# Shaping a minibinder for a Prevotellaceae DUF3303 protein

The target is a DUF3303 domain-containing protein from Prevotellaceae, and the sequence used here may be one domain of it. The binding site spans aromatic residues on its strands, the neighbouring loops and a helical stretch bearing a phenylalanine and a methionine.

Target sequence: MTYDINTIYTKYKQFTKKQRHQLLATLQSQGINIVKIEAYEYADAPGIKHLFFYFAEDSRKAIPYFMLNNDIWEQIQLFIIQDVR

The binder has 93 residues and meets the site with its third, fourth and fifth helices.

Starting binder sequence: PSLKEVLKLIENFDKKEFKKTKKVITDFIKNASLSDQMLVYSKLLEVFFEKKARKYVIKLLRLVKKAIKKKKASLSKKELKEEKKKYFKEFLQ

Folding the sequences together gives this model.
Amino acid sequence: MTYDINTIYTKYKQFTKKQRHQLLATLQSQGINIVKIEAYEYADAPGIKHLFFYFAEDSRKAIPYFMLNNDIWEQIQLFIIQDVR
Amino acid sequence: PSLKEVLKLIENFDKKEFKKTKKVITDFIKNASLSDQMLVYSKLLEVFFEKKARKYVIKLLRLVKKAIKKKKASLSKKELKEEKKKYFKEFLQ
């Protein structure tokens, strides 16, 4: 099941620092080596929200959510939604 | 133009040439593979984050994202997986 990006973005923005660290740790335990996630909303296009993913500490190579492998993006969505606590 | 030439044009983005650049990108992505469209998007994103002419670059990002969405809808699950692998290999190498 694919969720609307605005739903996932909003849920992720509500994560505490601990929840964000736990998300990264969980992904890495599944072999998904994402080291940073950035939530971004374009200033010139309000309401367009992106999650950007980085696979190395170098922040120059951001991968937007819609360009991830589908199975990886589906897992990320589930981990974000399931962490409703 | 080739992918290399398009990426070079984006790298050297000049807002004074915006309409010409937009036409070149539009024509290129019309028949481009999904992996090439994603590489174009990633290069635009690099320019966008460098804070060079963000108002113009955001328009190009939206245009290419629309093309990516349309191309993804036209591909089988297998083709989509292969194109994304190709993109990741080239982009993250």

All structures and binding effects described here are computed, not measured. Each variant is built on and compared with the reference, the best design so far, which at first is the starting binder.

## The three contact helices

What happens when binder Leu61 changes to Phe and Ile68 to Thr in helix 4, with Phe91 to Trp in helix 5?

Result: The variant is predicted to bind far more weakly. Binder Phe61 rests more fully against target Tyr42, and Trp91 keeps the old contacts while adding a hydrogen bond to the backbone of target Ala62. However, the smaller, polar Thr68 lets go of target Phe66, as does binder Lys65. Uncovering that ring may outweigh the gains, though no substitution is tested alone.

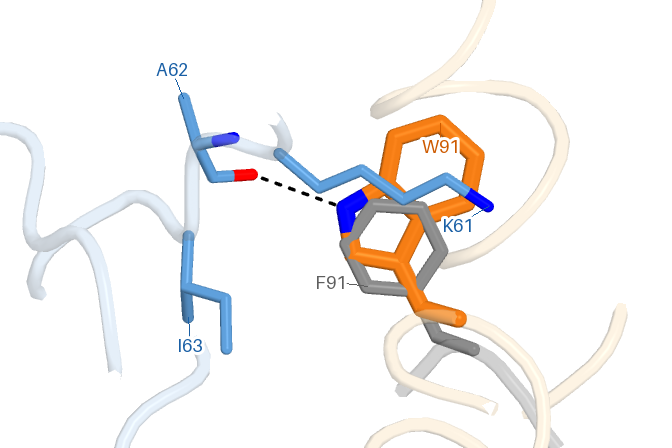
Binder Phe91 to Trp, with the old side chain gray, the new one orange, and target Lys61, Ala62 and Ile63 blue. Here and below, any dashes link polar atoms that lie close in one sampled model; a bond that most other predictions lack is treated as absent in the text.

How does binder helix 3 respond to Phe48 to Leu, Phe49 to Ile and Glu50 to His?

Result: Affinity is expected to fall sharply. Both phenylalanines lie against target Tyr40, and Phe49 also meets target Phe52, whereas their smaller replacements only graze the surface. Histidine gives up the glutamate's salt bridge to target Arg60. Lost ring packing and lost charge pairing may both contribute.

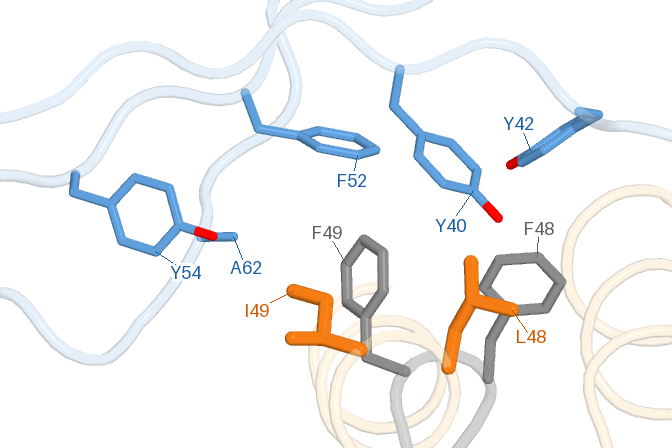
Binder Phe48 to Leu and Phe49 to Ile, near target Tyr40, Tyr42 and Phe52.

What comes of binder Glu46 to Asp in helix 3, with Lys84 to Arg and Leu92 to Phe in helix 5?

Result: This variant scores far below the reference. Binder Lys84 lies along target Met67 and Leu68 and hydrogen bonds to Asn70 and the Leu68 backbone. Arginine keeps the charge but only rests against target Asn69, suggesting that charge alone is not enough. Binder Asp46 loses a marginal contact with target Arg60, while Phe92 trades target Phe55 for Glu57 and Asp58.

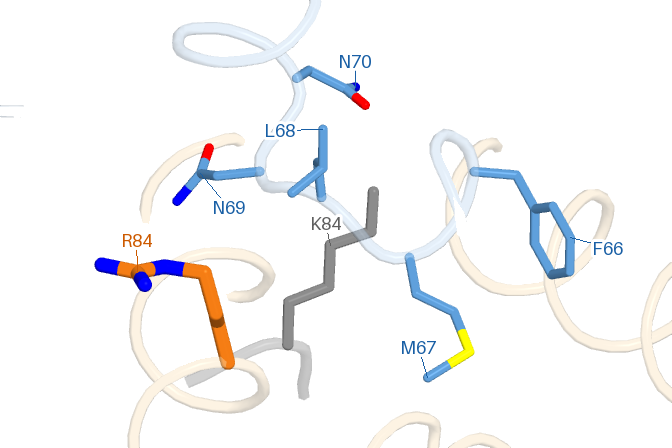
Binder Lys84 to Arg, beside target Met67, Leu68, Asn69 and Asn70.

## Around target Ile63, Phe66 and Met67

What does binder Tyr87 to Phe, in helix 5, do alone?

Result: Removing the hydroxyl is predicted to weaken binding. The ring stays on target Met67 and gains target Ile63, while binder Leu92 loses its contact with Ile63. Other contacts form elsewhere, so the contacts do not clearly explain the decline.

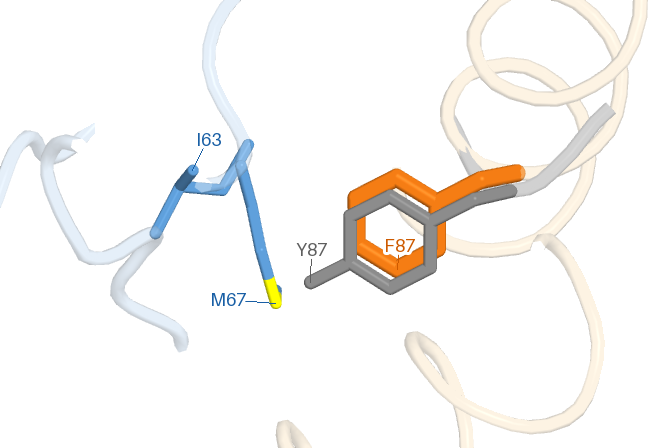
Binder Tyr87 to Phe, with target Ile63 and Met67.

How does the binder fare with Tyr41 to Met in helix 3, plus Val57 to Ile and Lys72 to Glu in helix 4?

Result: Predicted binding is essentially unchanged, and the reference stays. Binder Met41 still covers target Phe66 and Met67 but lacks the tyrosine's contact with Pro64 and its hydrogen bond to Tyr42. Binder Glu72 loses the lysine's bond to the target Phe66 backbone, and position 57 has no lasting contact either way. Neither hydrogen bond appears essential.

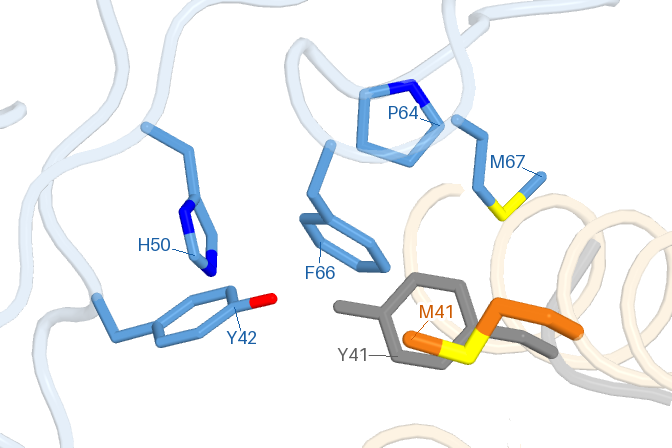
Binder Tyr41 to Met, among target Tyr42, Pro64, Phe66 and Met67.

What follows from binder Phe49 to His, Lys65 to Met and Tyr87 to Phe, one in each contact helix?

Result: Together they are predicted to diminish binding greatly. The more polar His49 no longer holds target Tyr40 and Phe52, while Met65 meets target Phe66 as the lysine does. Binder Phe87 again reaches target Ile63, and Leu92 loses target Phe55 and Ile63. The drop exceeds that for Phe87 alone, plausibly because of the lost packing at position 49.

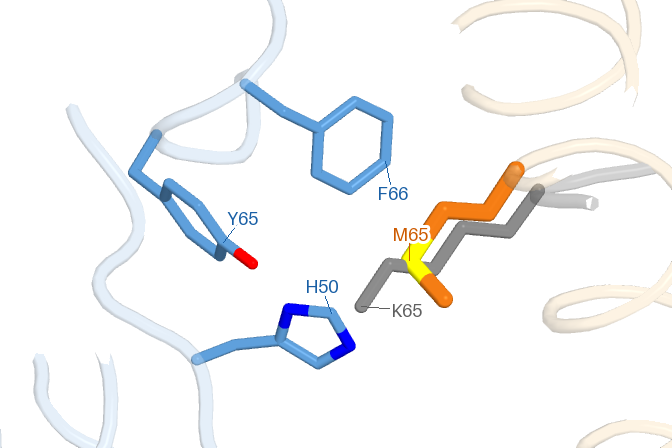
Binder Lys65 to Met, near target His50, Tyr65 and Phe66.

What does binder Phe91 to Tyr, in helix 5, do alone?

Result: Adding the hydroxyl is predicted to strengthen binding, and this variant becomes the reference. Like phenylalanine, Tyr91 sits against target Lys61 and Ile63 and hydrogen bonds through its backbone to Lys61. Nearby, binder Tyr87 gains contact with target Ile63. A ring with a polar tip may suit this partly charged loop, but no new hydrogen bond accounts for the gain.

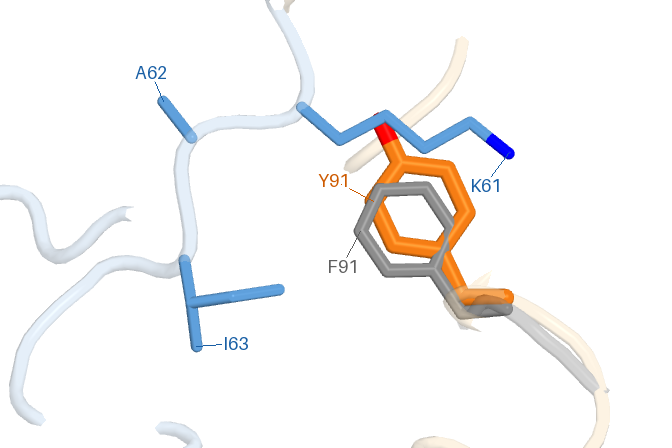
Binder Phe91 to Tyr, beside target Lys61, Ala62 and Ile63.

What if binder Phe48 changes to Ile in helix 3, with Phe88 to Leu and Tyr91 to Arg in helix 5?

Result: The variant scores far below the reference. There, binder Phe48 covers target Tyr40 and Tyr42, Phe88 nestles among target Phe55, Ile63, Met67 and Leu68, and Tyr91 lies on target Lys61 and Ile63. Removing all three rings probably strips away much hydrophobic packing, but the variant cannot be placed reliably, so its contacts are unknown.

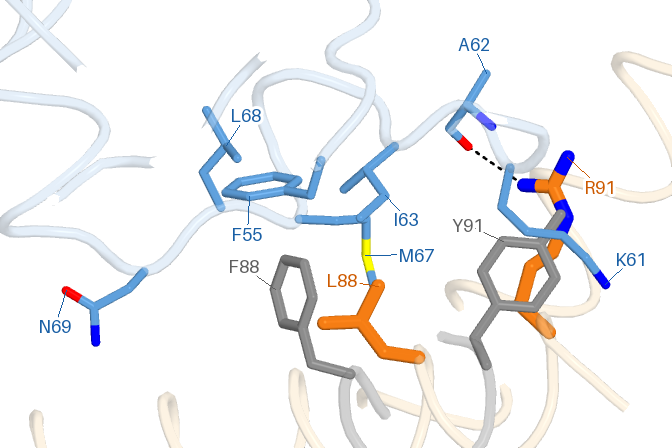
Binder Phe88 to Leu and Tyr91 to Arg, with target Phe55, Lys61, Ile63, Met67 and Leu68.

What is the effect of binder Tyr41 to Phe and Ser42 to Tyr in helix 3, with Ile68 to Val in helix 4?

Result: These substitutions are expected to reduce affinity greatly. In the reference, binder Tyr41 hydrogen bonds to target Tyr42, Ser42 skims target Met67, and Ile68 leans on target Phe66. Phenylalanine cannot make that bond, a ring replacing serine might crowd the interface, and valine has less reach. With no dependable model of the complex, the cause remains open.

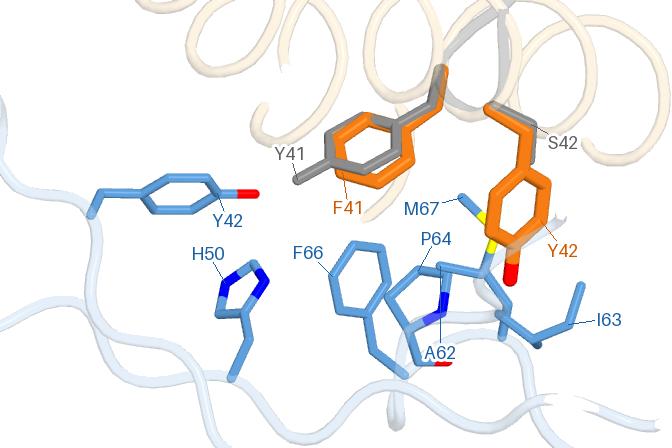
Binder Tyr41 to Phe and Ser42 to Tyr, overlaid on the reference pose near target Tyr42, Pro64, Phe66 and Met67.

What about binder Ser42 to Val in helix 3, with Lys84 to Ser and Leu92 to Trp in helix 5?

Result: Much weaker binding is predicted, and the bound arrangement is uncertain. Serine is probably too short to reproduce the bonds from binder Lys84 to target Leu68 and Asn70. Tryptophan adds bulk where Leu92 meets target Phe55 and Lys61, and valine adds a branch near target Met67. Any of these could contribute.

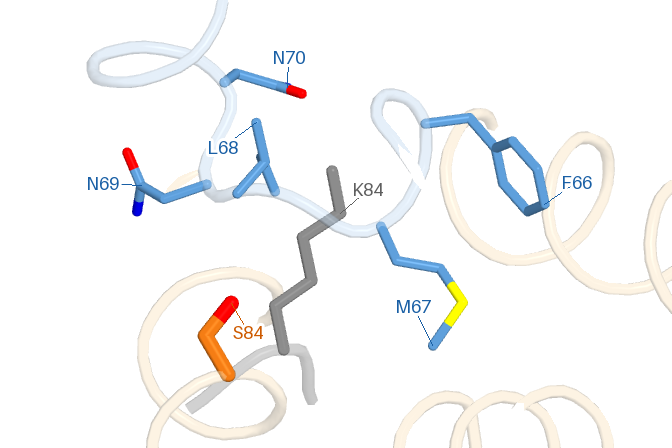
Binder Lys84 to Ser, with target Met67, Leu68 and Asn70.

## The loops at target Ala45 and Asn69

How do binder Tyr41 to Phe in helix 3, and Arg62 to Phe and Lys72 to Phe in helix 4, affect binding?

Result: The combination is predicted to boost binding, and all three substitutions enter the reference. Where binder Arg62 only brushes target Ala45 and Ile48, Phe62 settles against both and against target Tyr42, a largely nonpolar patch suited to a ring. Binder Phe41 keeps its packing without the hydrogen bond, and Phe72 rests on target Phe66 instead of bonding to its backbone, which binder Lys84 now does. Phe62 is a plausible source of the gain, but its effect is not isolated.

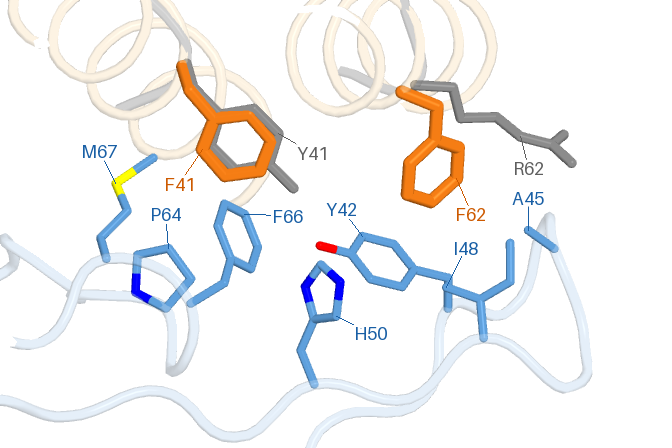
Binder Tyr41 to Phe and Arg62 to Phe, with target Tyr42, Ala45, Ile48, Pro64, Phe66 and Met67.

What happens with binder Phe72 to Glu in helix 4, plus Lys81 to Asn and Lys85 to Asp in helix 5?

Result: The variant is predicted to bind more tightly and becomes the reference. The two lysines make little or no contact, whereas Asn81 hydrogen bonds to the backbone of target Asn70 and Asp85 bonds to target Asn69. Short polar side chains seem to fit this edge. Their bonds may more than offset Glu72 slipping almost clear of target Phe66 and binder Lys65 losing target His50.

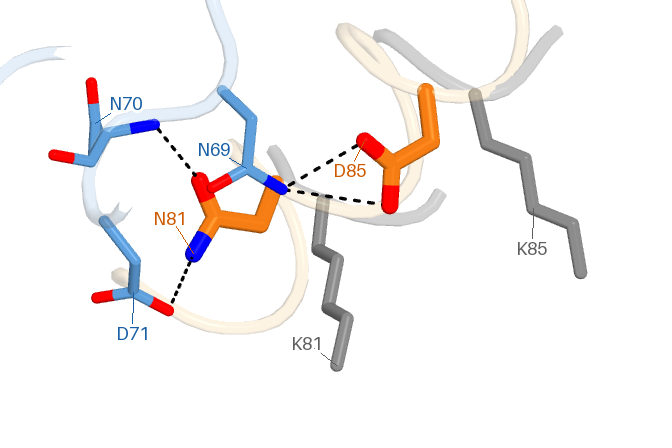
Binder Lys81 to Asn and Lys85 to Asp, near target Asn69, Asn70 and Asp71.

## Target Met67 and its neighbours

What does binder Met38 to Ile, in helix 3, do alone?

Result: It is expected to reduce affinity. Both side chains touch target Met67, but binder Lys84 loses its hydrogen bond to the target Leu68 backbone, even as new contacts appear elsewhere. The branched isoleucine may seat the binder differently from the flexible methionine.

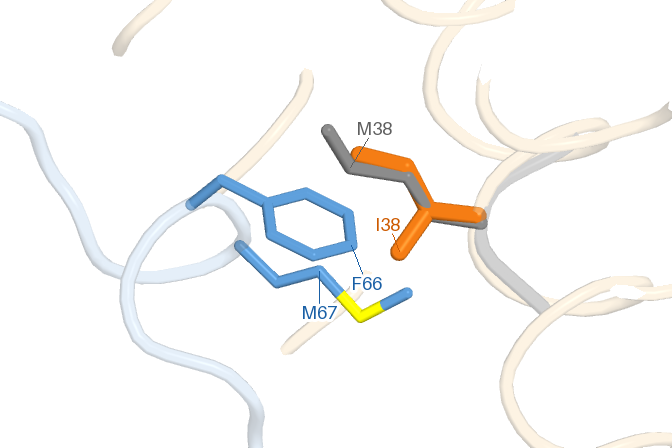
Binder Met38 to Ile, beside target Phe66 and Met67.

How does the binder respond to Phe49 to Pro in helix 3, with Lys84 to Tyr and Tyr87 to Phe in helix 5?

Result: A large loss of binding is predicted. Proline, which tends to disrupt helices, gives up the packing on target Tyr40 and Phe52. Binder Tyr84 touches target Leu68 and Asn69 but makes none of the lysine's hydrogen bonds. Binder Asp85 loses its bond too, and Asn81 switches from target Asn70 to Asn69. Phe87 keeps the tyrosine's contacts.

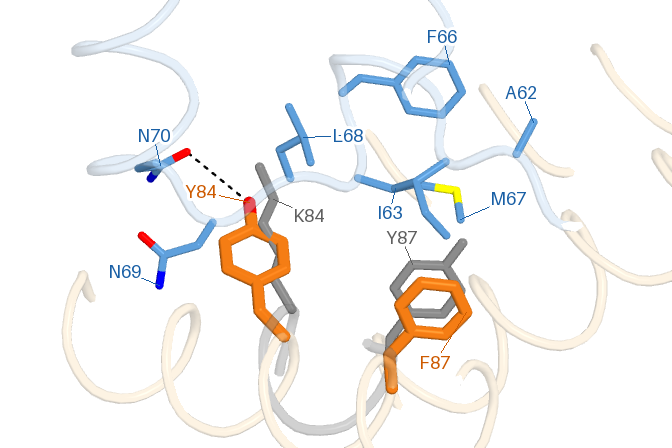
Binder Lys84 to Tyr and Tyr87 to Phe, with target Ile63, Met67, Leu68, Asn69 and Asn70.

What comes of binder Met38 to Val in helix 3, with Lys84 to Phe and Asp85 to Asn in helix 5?

Result: This variant scores far below the reference and yields no trustworthy bound structure. A phenylalanine side chain cannot supply the lysine's hydrogen bonds to target Phe66, Leu68 and Asn70. Valine has less reach toward target Met67, and asparagine removes the charge beside target Asn69. Their separate effects are unknown.

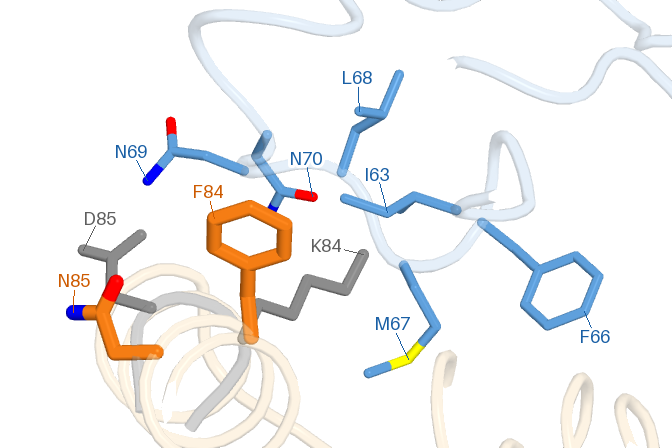
Binder Lys84 to Phe and Asp85 to Asn, near target Phe66, Leu68, Asn69 and Asn70.

What does binder Met38 to Trp, in helix 3, do alone?

Result: It is predicted to weaken binding greatly. Tryptophan still meets target Met67, and binder Ile58 gains target Asp44, but Asn81 loses its bond to the target Asn70 backbone. As with isoleucine, a helix 5 hydrogen bond disappears, suggesting that the side chain's shape at position 38 affects how the whole binder sits.

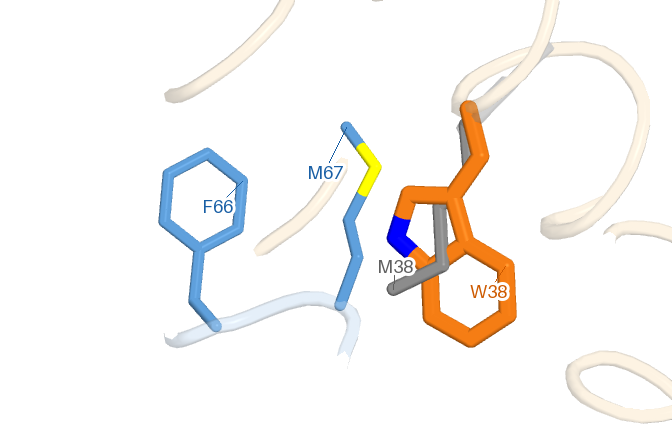
Binder Met38 to Trp, beside target Phe66 and Met67.

## The whole interface

The best design carries Tyr41 to Phe, Arg62 to Phe, Lys72 to Glu, Lys81 to Asn, Lys85 to Asp and Phe91 to Tyr. It scores far above the starting binder, and its interface is predicted with confidence.

Final binder sequence: PSLKEVLKLIENFDKKEFKKTKKVITDFIKNASLSDQMLVFSKLLEVFFEKKARKYVIKLLFLVKKAIKKKEASLSKKELNEEKDKYFKEYLQ

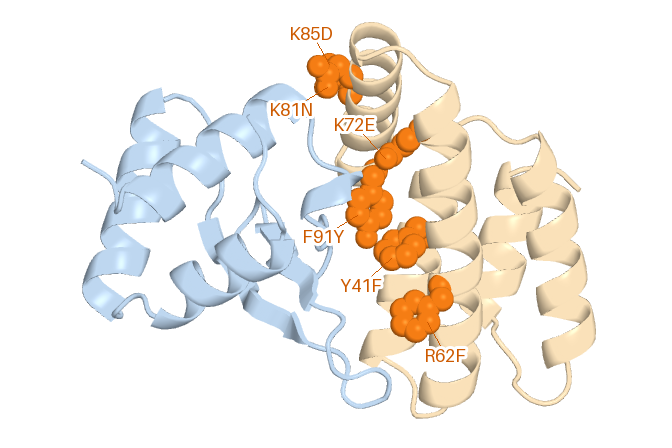
The final complex, with the target pale blue, the binder pale orange and side chains that differ from the start as orange spheres.

The predictions favor broad aromatic and hydrophobic coverage. Binder Phe48, Phe49 and Leu45 cover target Tyr40, Tyr42 and Phe52, and binder Phe62 extends that cover to target Ala45 and Ile48. Binder Met38, Phe41 and Tyr87 surround target Met67, while binder Phe88, Tyr91 and Leu92 share target Phe55, Lys61 and Ile63. Single substitutions support methionine over isoleucine or tryptophan at binder position 38, and tyrosine over phenylalanine at 87 and 91.

At the polar edges, the predictions favor binder Lys84 bonding to the target backbone and Asn70, flanked by the short Asn81 and Asp85, with Glu50 paired to target Arg60. Binder positions 41 and 72 appear able to do without their original hydrogen bonds. The predictions disfavor replacing binder Lys84 or the phenylalanines at 48 and 49: every such variant scores far lower, although each also carries other substitutions.